Substitutions in a minibinder against a Crp/Fnr family regulator

The starting design is a 69-residue helical minibinder that lies against a Crp/Fnr family transcriptional regulator from Pseudomonadota, mainly through its third helix. All structures and outcomes here come from computation, not experiment.

Target sequence: MNIHASLPIAFPSQPRHSPSSIEPRCDFIQQGDTVVRPRLVLEGWAAGYRITFDGRRQLTNLYLPGEIIGVWRSNQPSFYHAVMSISRLQLIEFGSLPESDVVELECALIERQLENSIFRLGCLSAYERMAHLFLELGERLAMRGQGEADSYHMPLTQELLADLVGISSVHVNRTLQQMRADGVIRLVNCRLEILDREELADQVNYQPLF

Starting binder: MTLAERAQRAAEQAKAVIRAARSGGMGRSETDEEITRLKRELLSVLEETEDEEVRDLIPFTIYLLTSYR

Folding the sequences together gives this model.
């Protein structure tokens, strides 16, 4: 046993002087960290991820503005994934656990988002995975007043999209080009537009979360 | 008004705005303007207050304002 290796200091505490700010592309929660207080996302996006010992990464969760990081049904669970900022992130901490009905709602939404991830990975083509994902993100942002269901700020890079939908970044690039050529989306300066949302939703068997 | 009184008033106004929007008594543009104003007021108080009850109230109120409507 290495006596210089102490037990990890608990992250993710920032001072309670909210809002706290995290620069883009920074890890601020490690896998295994104790969930101490939930944090509301005011601005920016974050991703939960896991990584294999040989460096393959899967994004398992996204945390969008208006959503809460660290909502669990049990008291003081550990994080099952690491969390990093995608864009500049502004968070505020809850002083205590939210009411049980808020916890139940947020956990139910997370479960549906994870089921969507399984559906995309198990059943959908690369094109369909991207389309289905963009429909979900639009719904989530619109629900929180952070964009329209068919027009929103989308700061995921092609590499992050690849790690979220389980294909190579080259394949993501090719898929985005095809979606643009088909007239299904526009994506310019991190603004994603879905040109016929209802038609696309039918095409990929999209089921609303809400 | 004290910081606590400002936060409590904003929280009460937030509930009223949400009720009015859900019942159709307030248009979407007016609702969005009121939500923006209330969030700014709550964040301003949060930045200055050391009161634990106020620090609990504000994140929850902002969450309600950004919840599905």

Binder Pro59, Phe60, Ile62 and Tyr63 cover a largely nonpolar patch that includes target Leu40, Ile68, Ile92, Phe94 and Val102. From helix 2, Leu43 meets target Leu42, and Leu46 meets target Ser18 and Ile92. Binder Glu52 and Arg55 make polar contacts with target Arg16. Each round modifies the running best, initially this design.

Round 1. D56Q/P59A changes helix 3, where Asp56 hydrogen-bonds to the backbone of target Gly95 and Pro59 rests on target Ile92, Glu93 and Phe94. This form is predicted to perform on a par with the running best and is not kept. Gln56 adds bonds to target Ser96, while Ala59 retains only Phe94, so gains and losses may cancel.

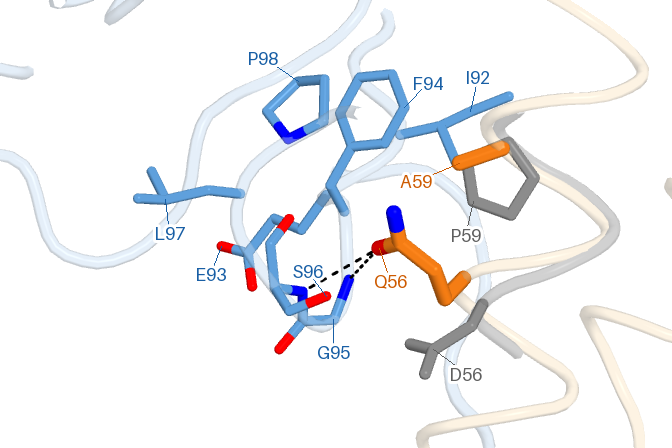
D56Q/P59A near target Ile92, Phe94, Gly95 and Ser96, with old side chains gray, new ones orange and target residues blue. The close-ups each come from a single predicted structure, whose polar contacts are dashed; the text counts only contacts that most of the models share.

Round 2. P59A/F60W/T66N replaces the same proline, Phe60 on target Phe94, and Thr66, which grazes target Gly66 and Gln146. The set is predicted to make the binder more potent and becomes the running best. Trp60 extends to target Pro98 and Val102 and hydrogen-bonds to Ser96, while Asn66 bonds to target Gln146. The indole's larger face and NH donor plausibly help, though no substitution is isolated.

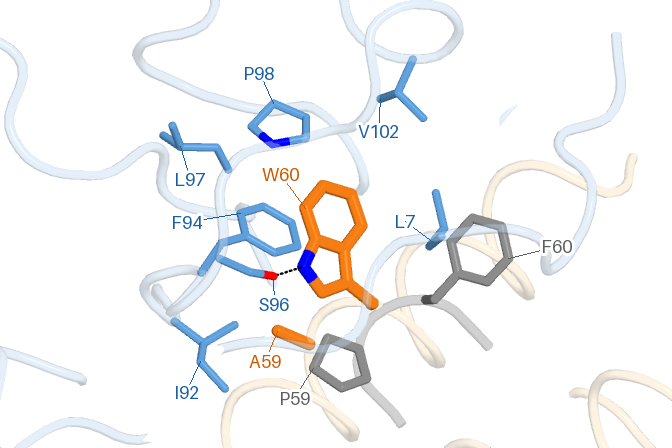
F60W and P59A beside target Ile92, Phe94, Ser96, Pro98 and Val102.

Round 3. K15A/D56E/S67N alters Lys15, which has no lasting target contact, Asp56, now bonded to target Gly95 and Ser96, and Ser67, bonded to target Arg144. Were the binder to adopt these, the expected result would be a large loss of binding, so they are dropped. Asn67 keeps its bond. Glu56 loses the target's Ser96 backbone, and binder Trp60 loses its Ser96 bond, suggesting a disturbed fit at this loop.

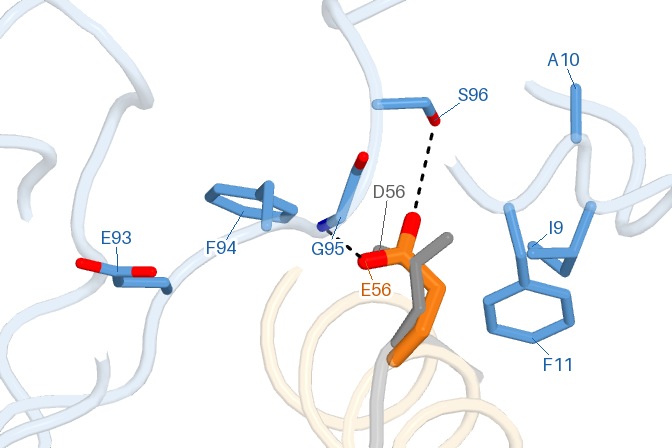
D56E with target Phe11, Phe94, Gly95 and Ser96.

Round 4. N66R/R69Y changes Asn66, which touches target Gly66 and bonds to Gln146, and Arg69, which lies against target Gly145. As modeled, the pair appears to impair binding and is set aside. Arg66 bonds to the backbone of target Val41 and Leu42 instead, and Tyr69 adds contact with target Arg144. These may not make up for losing the Gln146 bond.

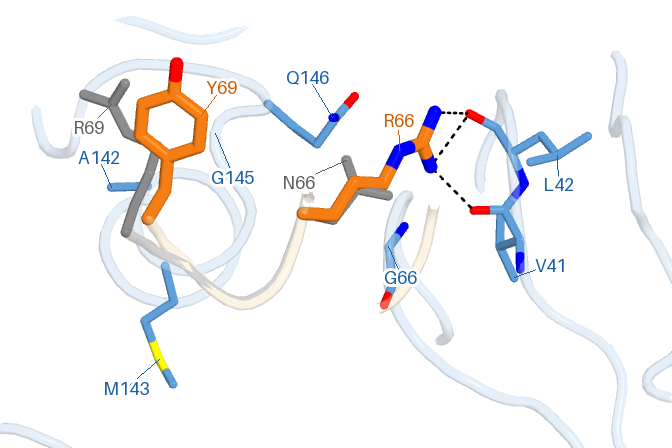
N66R/R69Y among target Val41, Leu42, Gly66, Gly145 and Gln146.

Round 5. K39L/D56L/L64P replaces Lys39, which brushes target Gln146, Asp56 at the target's Gly95–Ser96 loop, and Leu64, which has no regular target partner. The predicted outcome is a large loss of affinity, and the running best stands. No reliable binding arrangement emerges. Leucine cannot make the aspartate's side-chain hydrogen bonds, and proline could distort helix 3.

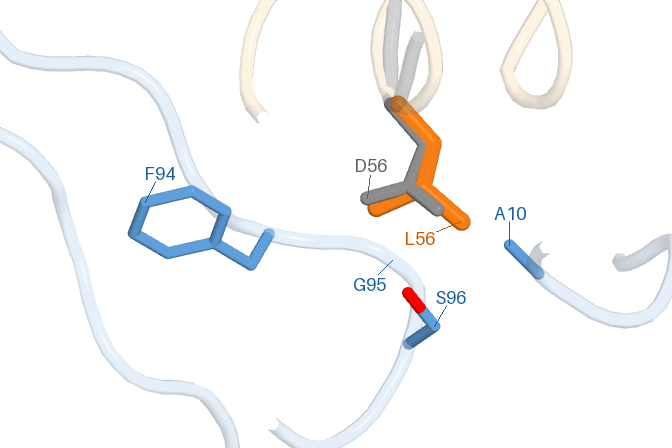
D56L laid onto the earlier design's pose, near target Phe94, Gly95 and Ser96.

Round 6. E52K/Y63W/L64V changes Leu64 again, along with Glu52, now salt-bridged to target Arg37, and Tyr63, which covers target Leu40, Ile68, Phe94 and Val102 and bonds to Glu106. This form is predicted to perform far worse than the running best and is discarded. Lys52 loses the salt bridge, and Trp63 trades target Phe94 for Leu105. Binder Asn66 also loses its bond to target Gln146. Charge reversal and the bulkier ring could both contribute.

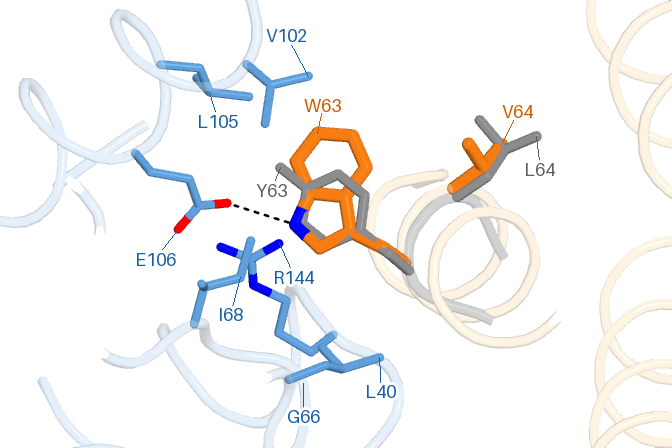
Y63W and L64V with target Leu40, Ile68, Val102, Leu105 and Glu106.

Round 7. R28E/L46V/S67N alters Arg28, outside the interface, Leu46 on target Ile92, and Ser67, bonded to target Arg144. The set is expected to make the binder more potent and is carried forward. Val46 and Asn67 keep those partners, while binder Ile58 gains target Ile92 and Trp60 gains target Trp72. The smaller valine may allow closer seating. Asn67's presence here suggests it was not the main problem in round 3.

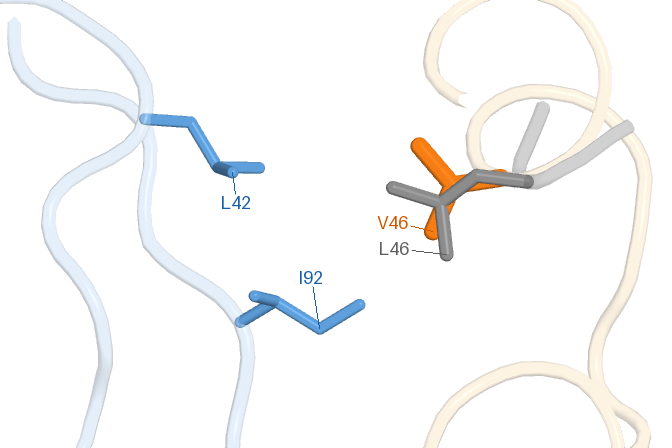
L46V beside target Leu42 and Ile92.

Round 8. L43F/D56N/A59L replaces Leu43 on target Leu42, Asp56 at the target loop, and Ala59 on target Ile92 and Phe94. Adopting these would bring a large predicted loss of binding, so the running best stays. The new residues largely keep their partners, but the binder shifts, and its Ile58, Trp60 and Ile62 lose target Ile92, Trp72 and Leu40, respectively. Extra bulk at 43 or 59 may displace the helices.

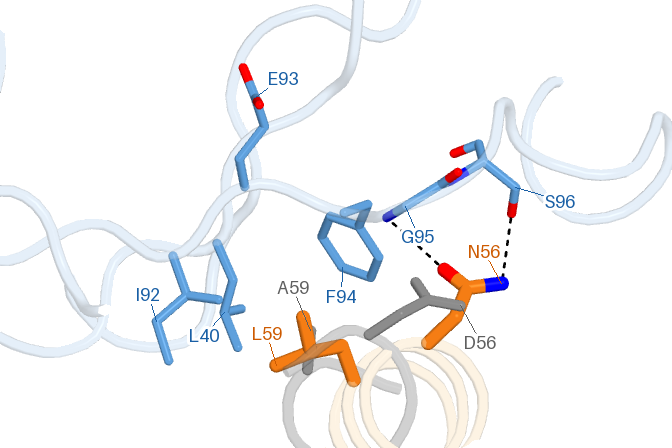
D56N and A59L near target Ile92, Phe94, Gly95 and Ser96.

Round 9. E52A/W60F/Y63L changes Glu52, currently without a stable partner, Trp60, which spans target Trp72, Phe94, Pro98 and Val102, and Tyr63, which sits between target Leu40 and Glu106. In the model, this appears to impair binding severely, and it is not kept. The binder cannot be placed with confidence. Shrinking both aromatics probably leaves the patch underfilled, and neither replacement side chain can hydrogen-bond.

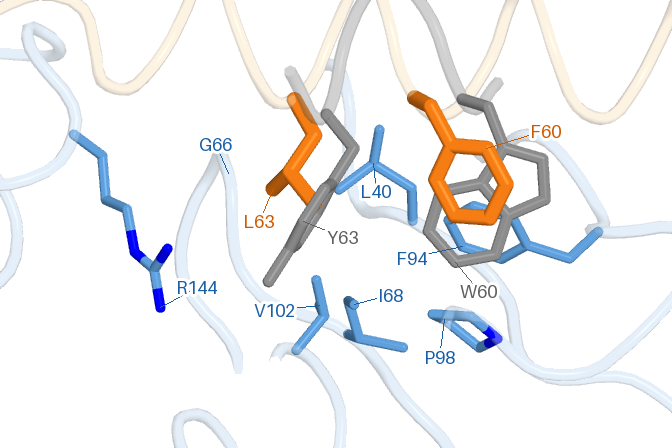
Y63L and W60F with target Leu40, Ile68, Phe94, Pro98 and Val102.

Round 10. L43N/A59Y/I62E alters Leu43 on target Leu42, Ala59 on target Ile92 and Phe94, and Ile62 on target Leu40 and Leu42. The predicted outcome is a steep loss of affinity, and the set is dropped. No dependable complex is modeled. An amide and a carboxylate would be costly to bury against leucines, and tyrosine may not fit at 59.

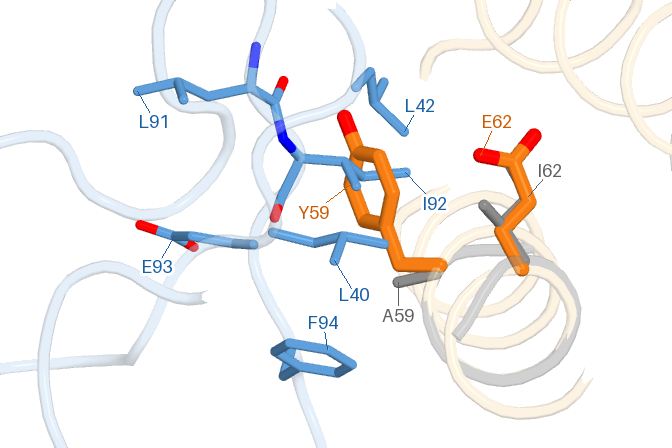
A59Y and I62E overlaid on the earlier design's pose, near target Leu40, Leu42, Ile92 and Phe94.

Round 11. L43F/E47K/E52Q replaces Leu43 on target Leu42, Glu47, which skims target Gln90, and the unpaired Glu52. This form is predicted to perform far worse than the running best and is set aside. Phe43 keeps its partner and Gln52 reaches target Gln14 and Gly95, but binder Ile58, Trp60 and Tyr63 each lose some nonpolar contact. The resemblance to round 8 casts suspicion on Phe43 without isolating it.

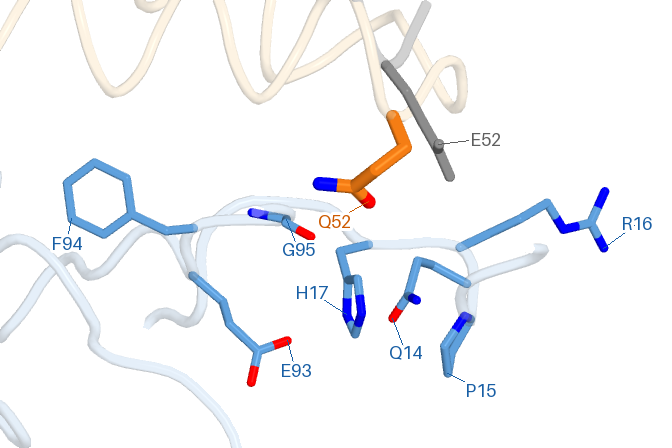
E52Q near target Gln14, Arg16 and Gly95.

Round 12. E52P/D56E changes the unpaired Glu52 and the loop-bound Asp56. The pair is expected to make the binder much less potent and is discarded. Glu56 bonds to target Gly95 but not Ser96, and binder Trp60 loses its Ser96 bond and its contact with target Trp72. This echoes round 3, although Pro52 could contribute.

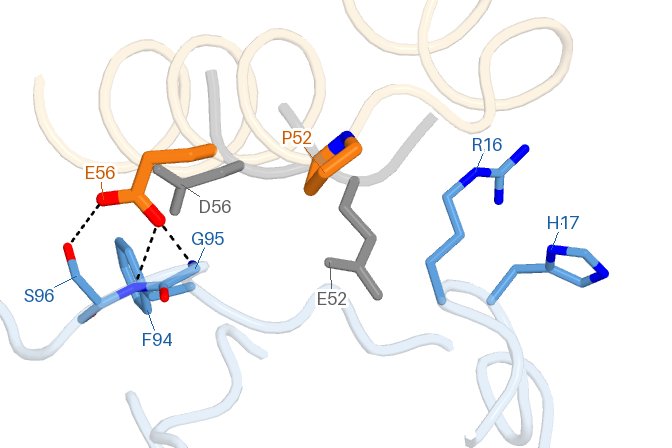
D56E and E52P with target Arg16, Phe94, Gly95 and Ser96.

Round 13. K39R/D56E alters Lys39, at the fringe of target Arg144 to Gln146, and Asp56 again. Were the binder to take these on, binding would be expected to fall sharply, so neither is kept. Arg39 gains a backbone bond to target Gly145, but Glu56 and Trp60 suffer the same losses as in round 12. Glutamate is the likely common cause. Length alone is not the explanation, since the similarly sized glutamine was tolerated in round 1, albeit beside binder Phe60.

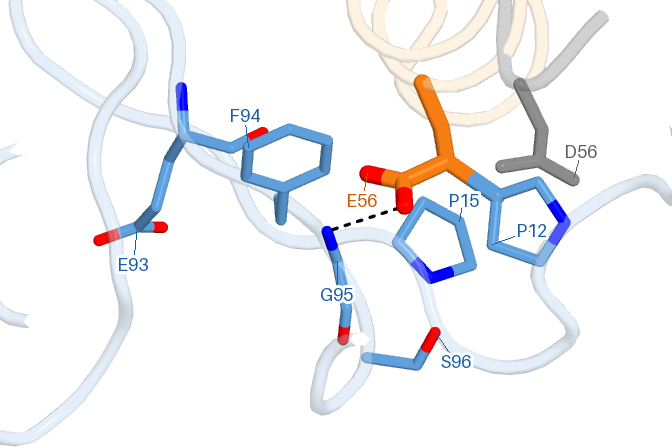
D56E beside target Phe94, Gly95 and Ser96.

Round 14. D56Q/W60S/Y63T replaces Asp56 at the target loop and both aromatics over target Phe94 and Val102. The modeled change appears to impair binding greatly, and the running best stands. Where the binder would sit is uncertain. Given round 1, the likelier cause is that serine and threonine are too small and polar to cover the patch.

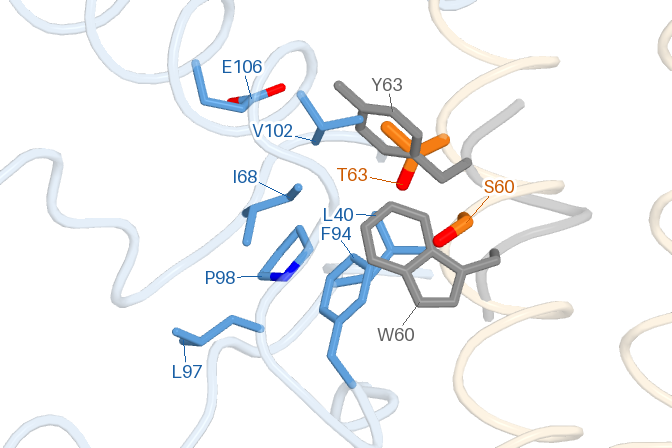
Y63T and W60S with target Leu40, Ile68, Phe94, Val102 and Glu106.

Round 15. E50G/N66W changes Glu50, in a binder loop with no persistent target contact, and Asn66, which touches target Arg144 and bonds to Gln146. The predicted outcome is a loss of affinity, and the pair is dropped. Trp66 lies against target Leu42, Gly66 and Gln146 without that bond, while binder Ile58 and Trp60 lose target Ile92 and Trp72. As in round 4, a large residue seems a poor exchange for the amide.

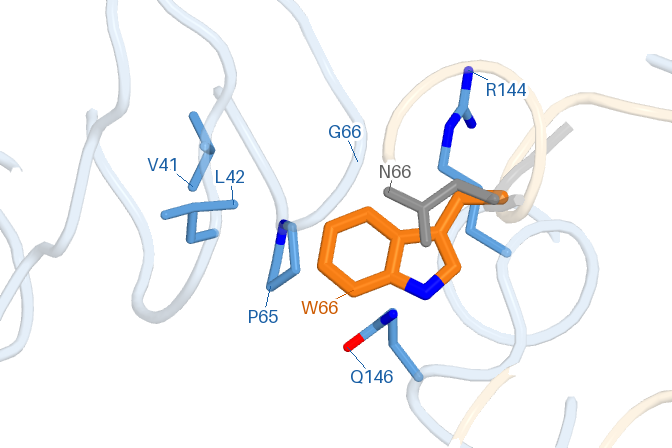
N66W among target Leu42, Gly66, Arg144 and Gln146.

Round 16. A7V/L64N alters Ala7 in helix 1 and Leu64 in helix 3, neither in steady contact with the target. This form is predicted to perform better and becomes the running best. The new residues also stay clear of the target, yet binder Val46 gains target Leu42, Arg55 gains target Ile92, and Glu47 bonds to target Ser20. The effect is presumably indirect, and the contacts do not reveal how it arises.

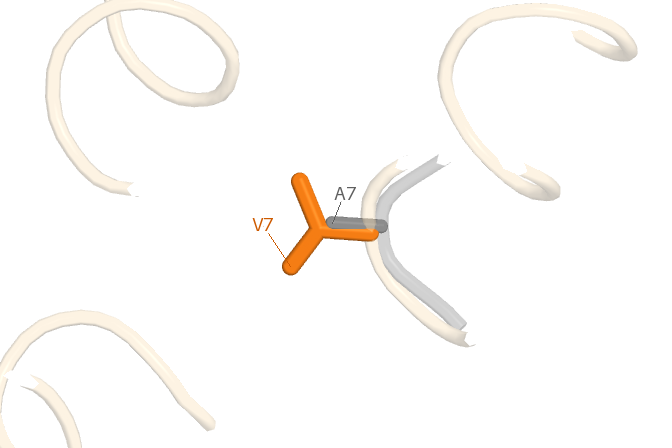
A7V, with no target residue close enough to be drawn.

Round 17. W60F/N66A/N67D replaces Trp60, Asn66 and Asn67, which hydrogen-bond to target Ser96, Gln146 and Arg144, respectively. The set is expected to make the binder far less potent and is not kept. These bonds all disappear, and Phe60 covers only target Phe94 and Pro98. Asp67 forms no salt bridge with the target arginine despite its charge. Lost bonding and lost packing probably both matter.

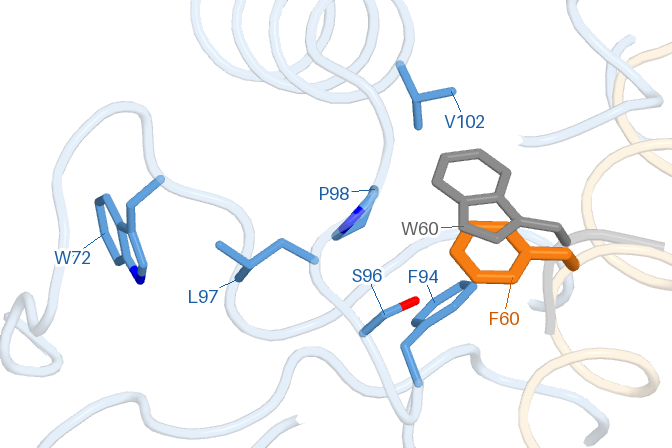
W60F with target Trp72, Phe94, Ser96, Pro98 and Val102.

The overall best is the round 16 design, carrying A7V/R28E/L46V/P59A/F60W/L64N/T66N/S67N. Its interface is confidently modeled, and it is predicted to bind far better than the start.

Final binder: MTLAERVQRAAEQAKAVIRAARSGGMGESETDEEITRLKRELLSVVEETEDEEVRDLIAWTIYNLNNYR

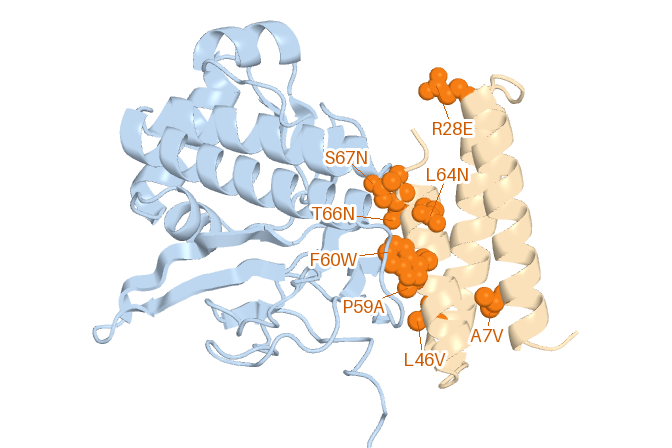
The final complex, with the target pale blue, the binder pale orange and side chains that differ from the start as orange spheres.

The predictions favor a helix 3 that covers the target's nonpolar patch with large aromatics: binder Trp60 over target Trp72, Phe94, Pro98 and Val102, bonded to Ser96, and Tyr63 over target Leu40 and Ile68, bonded to Glu106. Around target Leu40, Leu42 and Ile92, they favor modest aliphatic side chains, namely binder Leu43, Val46, Ile58, Ala59 and Ile62. At the edges they favor short polar groups: binder Asp56 for the target's Gly95–Ser96 loop, Asn66 for target Gln146 and Asn67 for target Arg144.

They disfavor glutamate at binder position 56, smaller residues at 60 and 63, bulk at 43, 59 or 66, polar groups against the target's leucines, and proline within helix 3. Because the substitutions were always made in groups, each preference remains an inference.